Designing a minibinder against a DUF4321 domain-containing protein

The target, a DUF4321 domain-containing protein from Methanomethylovorans, has this sequence: MTKSKGNVVFGFLLGSVTGFLLRPSVPVVGQLPLETVLTRGSELRGFETMLIPYAETSFNYVLAGAIVGACLFWFVSKK

The starting design is an 81-residue helical minibinder: HDEIEDIAEIIKEAREFFGLSDKEFRNIFGIVIDFIEEFLRSNGISEKKIEEAIKEARELDGNDANSFVKFIEIVDRALNQ

Folding the sequences together gives this model.
């Protein structure tokens, strides 16, 4: 149980890193920093609030990547 | 009983930790489907099988961890057929 869950957690973490690397870039600005992504832009003020949709999308990529990573480890370890 | 339930548990914990709405969870599910579609294509799965698997996956509600479990089973069938 614990060993099996460890593989899933490991895949989850690796996938999250991959998703973070693949997150969309903001035009001109580039990819948003980790803190902005994880908070989904909740700390942004003033004109920076225009970046909130990008932060939300980037977060979705991170979590989706994490889930994919866990799933792929399941497929590999199943066999 | 199996690793699929471990994946479902982690997904549920992540949703609760981040306070994800049904809409946001569905958006994430859609991105997961896109990533897996590319994985299947990279593994040489025929476009017909990929299309069938993705069509079935997109019919899932995508609003809970059980949708991910069902999606994993769809992908497993595609890989083994």
């Amino acid at each position: 149980m614990t060993k099996s869950k460890g593989n899933v957690v490991f895949g989850f973490l690796l996938g999250s890193v991959t998703g973070f690397l693949l997150r969309p870039s903001v035009p001109v600005v580039g990819q948003l920093p980790l803190e902005t992504v994880l908070t989904r832009g909740s700390e942004l003020r003033g004109f920076e609030t225009m970046l909130i949709p990008y932060a939300e999308t980037s977060f979705n990529y991170v979590l989706a990547g994490a889930i994919v990573g866990a799933c792929l480890f399941w497929f590999v370890s199943k066999k | 009983h199996d690793e699929i339930e471990d994946i479902a548990e982690i997904i549920k914990e992540a949703r609760e930790f981040f306070g994800l709405s049904d809409k946001e969870f569905r958006n994430i599910f859609g991105i997961v489907i896109d990533f897996i579609e590319e994985f299947l294509r990279s593994n040489g799965i025929s476009e017909k099988k990929i299309e069938e698997a993705i069509k079935e996956a997109r019919e899932l509600d995508g609003n809970d961890a059980n949708s991910f479990v069902k999606f994993i089973e769809i992908v497993d069938r595609a890989l083994n057929q």

The site is largely helical and hydrophobic. Binder helix 1 lies against target S4, K5, V8, V9 and F12 and also reaches I67 and W74. Helix 2 follows the target helix from N60 to L72, and helix 4 meets C71, W74, F75 and K78. Target R40, in a loop, offers a polar contact. All structures and outcomes here are computed predictions that no experiment has checked.

Each trial mutates the baseline, the best design so far. Mutated positions always belong to the binder.

Trial 1. A14→G + L20→A. A14, in helix 1, grazes target F12 and L63, while L20, in the following loop, rests on target F59. Predicted binding is about the same, and the baseline stands. G14 keeps the faint contacts, A20 still reaches F59, and nearby binder F18 picks up target F12 and L38, which may offset the lost bulk.

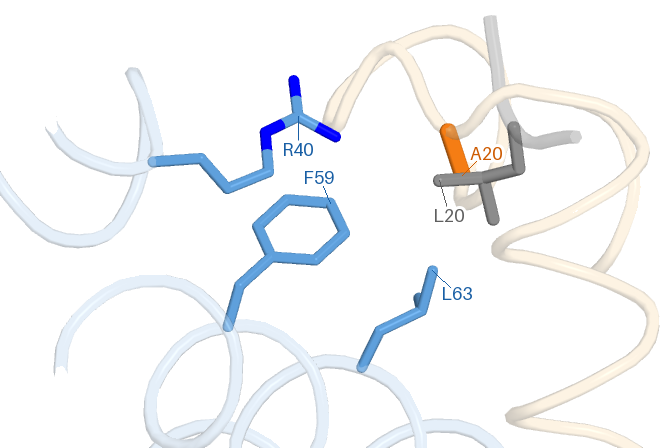
L20→A beside target R40, F59 and L63, with the old side chain gray, the new one orange and target residues blue. In every panel, a dashed line is a polar contact in that particular model; the description keeps to bonds found in a majority of the models.

Trial 2. L20→I changes the same loop residue on target F59, this time alone. It is expected to make no real difference and is not kept. I20 touches target L63 as well as F59, so an added contact need not bring a gain.

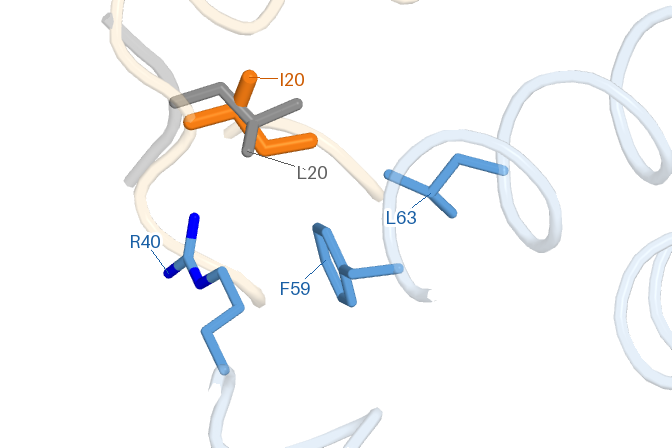
L20→I near target R40, F59 and L63.

Trial 3. I36→L alters a helix 2 residue that sits against target V68. Predicted binding holds level, so I36 stays. Leucine also meets V68, and binder F39 gains target F75. The two equally sized hydrophobic side chains seem interchangeable here.

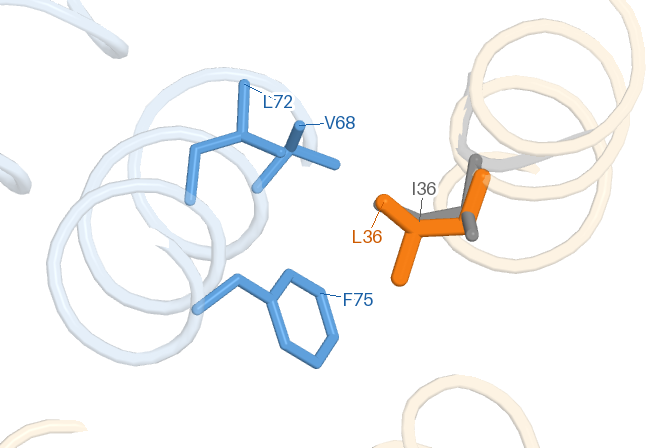
L36 in place of I36, with target V68, L72 and F75.

Trial 4. R77→K replaces a helix 4 residue with no steady target contact. The mutation is predicted to be neutral and is dropped. Lysine keeps the positive charge and also stays clear of the target, so the interface has little to respond to.

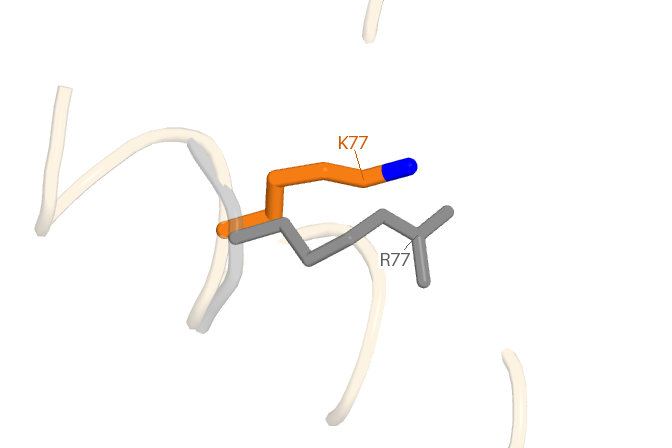
R77→K, with no target residue close enough to draw.

Trial 5. I31→Q, in helix 2, replaces a side chain lying against target N60, Y61 and A64. The design is predicted to bind more tightly and becomes the baseline. Q31 keeps Y61 and A64 but no longer packs against N60. The contacts do not explain the gain, though a polar amide may suit a partly exposed spot while the side chain's carbons still pack.

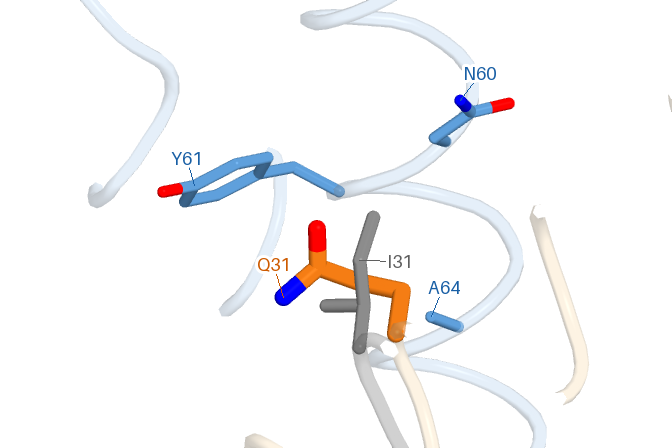
I31→Q among target N60, Y61 and A64.

Trial 6. F18→L + L79→I. F18, in helix 1, leans on target F59 and hydrogen-bonds through its backbone to target R40. L79, in helix 4, touches target F75. The pair is expected to hurt badly and is discarded. The binder has no reliable modelled placement, so there are no new contacts to read. Losing the aromatic ring or putting a beta-branched residue in helix 4 could be responsible, but the trial cannot separate them.

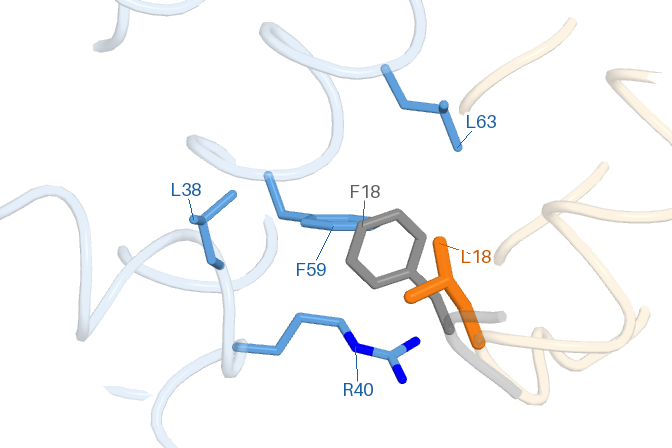
F18→L with target L38, R40, F59 and L63.

Trial 7. D2→P falls in the loop before helix 1, where aspartate makes no lasting target contact. It is expected to help and joins Q31 in the baseline. Proline makes no lasting contact either, so any benefit is probably indirect, perhaps from stiffening the approach to the helix.

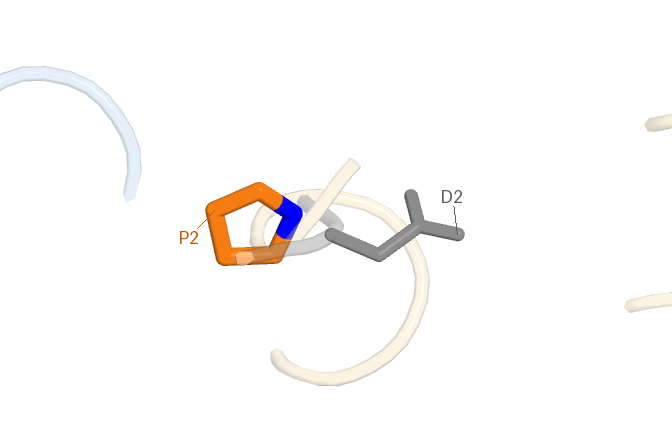
D2→P, too far from the target for any of its residues to appear.

Trial 8. I72→Y changes a helix 4 residue nestled against target C71, W74 and F75. The variant is predicted to bind more weakly, so I72 stays. Tyrosine keeps W74 and F75 but loses C71, and binder V75 loses target F75. The ring is probably too large to settle where isoleucine fits.

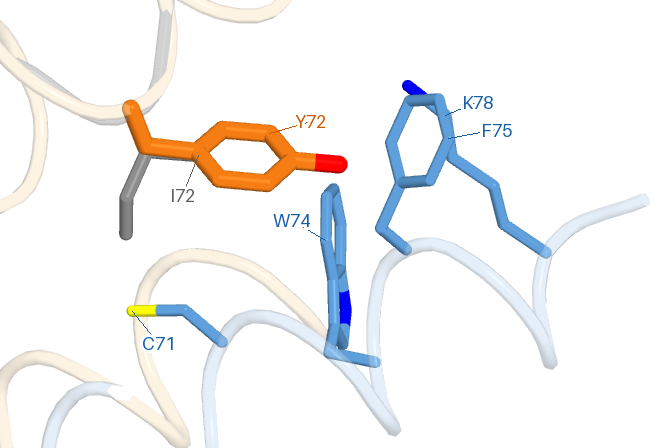
I72→Y facing target C71, W74, F75 and K78.

Trial 9. I4→A + I36→V trims the side chains touching target W74 from helix 1 and target V68 from helix 2. Predicted binding is roughly unchanged, and neither is adopted. Both new residues only brush their partners. Binder V32 also loses target V68, and binder V75 and L79 lose target F75. Full contact at positions 4 and 36 appears dispensable.

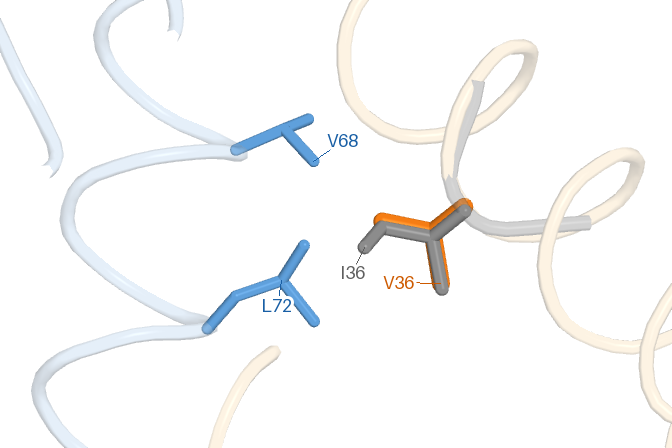
I36→V next to target V68 and L72.

Trial 10. I4→L + Q31→V. I4 rests on target W74, and Q31 on target Y61 and A64. Together the mutations are expected to hurt, and the baseline stands. L4 retains W74, while V31 reaches only A64. Losing Y61 is a plausible cause, and glutamine's earlier edge over isoleucine also points to position 31, but L4 may share the blame.

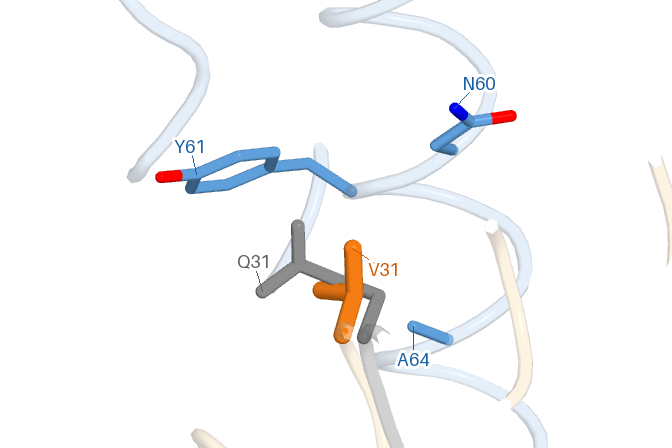
Q31→V beside target N60, Y61 and A64.

Trial 11. E24→Y replaces the helix 2 glutamate that forms a salt bridge with target R40. The design is predicted to bind more weakly and is set aside. Y24 packs against target R40, E56, F59 and N60, and hydrogen-bonds to N60 and the E56 backbone. Meanwhile binder Q31 loses target Y61, and binder L79 loses target F75. The new contacts apparently cannot repay these losses and the missing charge pair.

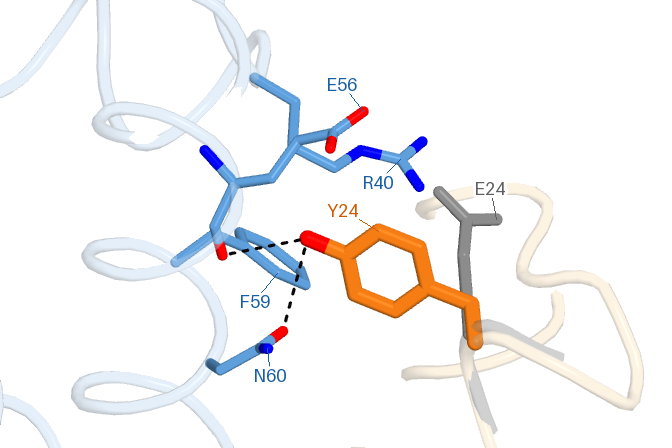
E24→Y with target R40, E56, F59 and N60.

Trial 12. I10→V + G30→L. In the baseline, I10 of helix 1 touches target F12, and G30 of helix 2 has no steady target contact. The pair is predicted to bind more tightly, and both are carried forward. V10 meets target V8 as well as F12, and binder D6 and E9 gain contacts around target S4 and K5. L30 stays off the target. Valine may let helix 1 sit closer, and leucine may steady helix 2 better than flexible glycine, but neither is tested alone.

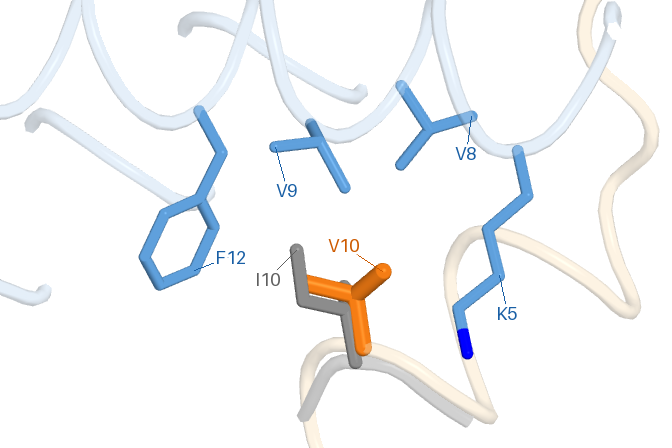
I10→V near target K5, V8, V9 and F12.

Trial 13. E3→S + I36→F. E3, in the opening loop, now only skims target S4 and W74, while I36 lies against target V68. The combination is expected to hurt and is not kept. S3 is just as peripheral, whereas F36 spreads over target V68, C71, L72 and F75. Since leucine and valine are tolerated at 36, the ring may crowd the interface, although losing the charge at position 3 could also matter.

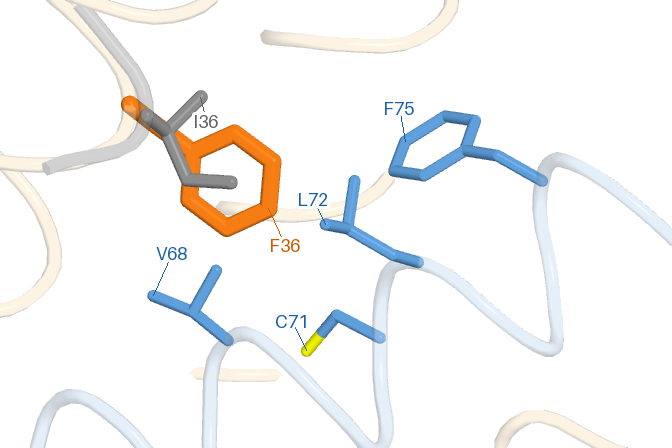
I36→F against target V68, C71, L72 and F75.

Trial 14. V32→M changes the middle of helix 2, where valine fits against target A64, I67 and V68. Predicted binding is far weaker, so V32 stays. Methionine touches the same residues, but contacts slip elsewhere: binder E9 loses target K5, I28 loses target F59, and D76 loses target W74. A longer side chain in this central spot probably shifts the whole binder.

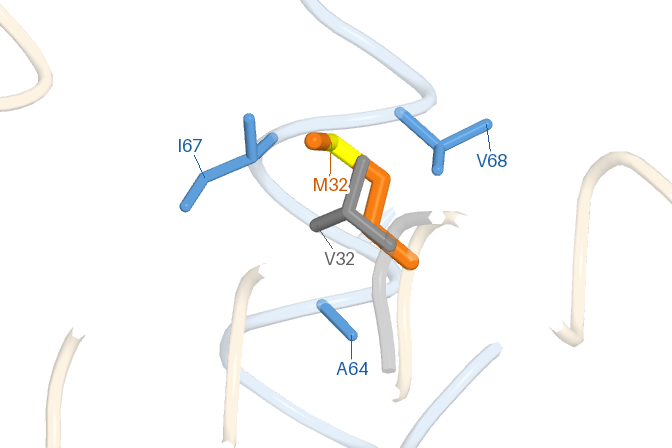
V32→M among target A64, I67 and V68.

Trial 15. F68→H + N80→S, both in helix 4. F68 covers target I67, and N80 just reaches target K78. The variant is predicted to bind more weakly and is discarded. Neither new residue holds a target contact, although binder F25 now meets I67. Polar histidine is probably a poor partner for that hydrophobic side chain, but S80 cannot be ruled out.

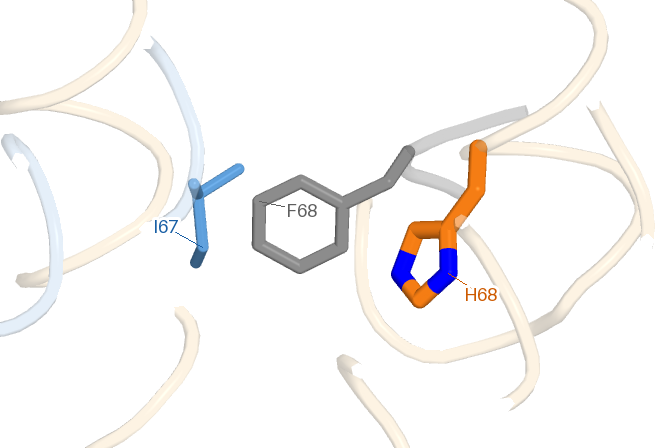
F68→H beside target I67.

Trial 16. E3→Q + I11→L. E3 is in faint contact with target S4 and W74, and I11, in helix 1, sits on target I67. The pair is expected to hurt severely, and the baseline stands. Q3 packs against S4 and W74 and adds a backbone hydrogen bond to W74, while L11 keeps I67. Binder D6 stops packing on target S4, and binder D76 on target W74. The contacts do not explain so large a drop. Leucine's different branching or the lost charge might contribute.

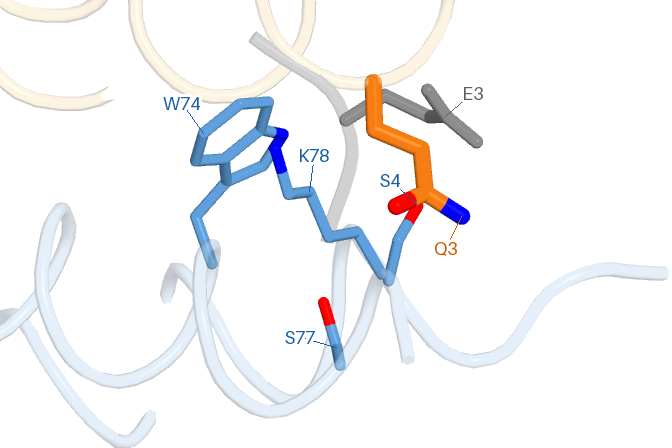
E3→Q with target S4, W74, S77 and K78.

The best design is the baseline from trial 12, carrying D2→P + I10→V + G30→L + I31→Q. It has a confidently modelled interface and is predicted to bind far more tightly than the start.

Its sequence is: HPEIEDIAEVIKEAREFFGLSDKEFRNIFLQVIDFIEEFLRSNGISEKKIEEAIKEARELDGNDANSFVKFIEIVDRALNQ

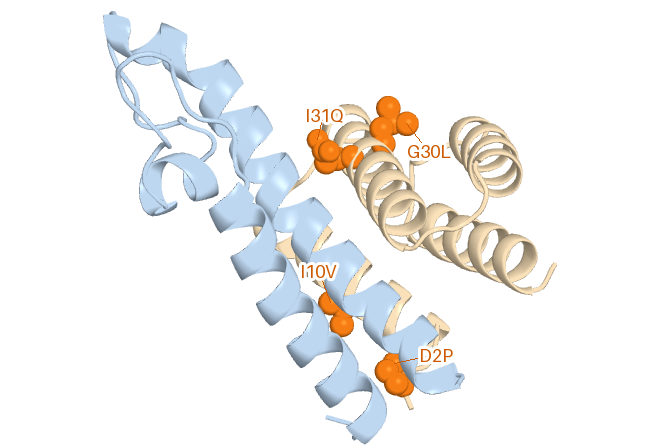
The final complex, with the target pale blue, the binder pale orange and side chains that differ from the start as orange spheres.

For this target, the predictions favor a close hydrophobic fit along the helix from F59 to F75. Binder I7, I28, F35 and F39 supply much of that packing, though none is mutated here. Compact, branched side chains are preferred at binder 32, against target A64, I67 and V68, and at 72, against target C71, W74 and F75. Binder I11 and F68 on target I67, F18 on target F59 and L79 on target F75 are best retained, although the evidence comes from paired mutations. Positions 4, 20 and 36 tolerate smaller or similar aliphatic residues.

Around this core, the predictions favor glutamate at binder 24 opposite target R40 and glutamine at 31 beside target Y61. Binder D6, E9 and E13 meet target S4 and K5, and D76 pairs with target K78. Proline at 2 and the combination of V10 with L30 are also favored, although P2 and L30 make no steady target contact. The main things to avoid are extra bulk at 32 and 72, probably an aromatic ring at 36, and trading the R40 salt bridge for a longer list of contacts.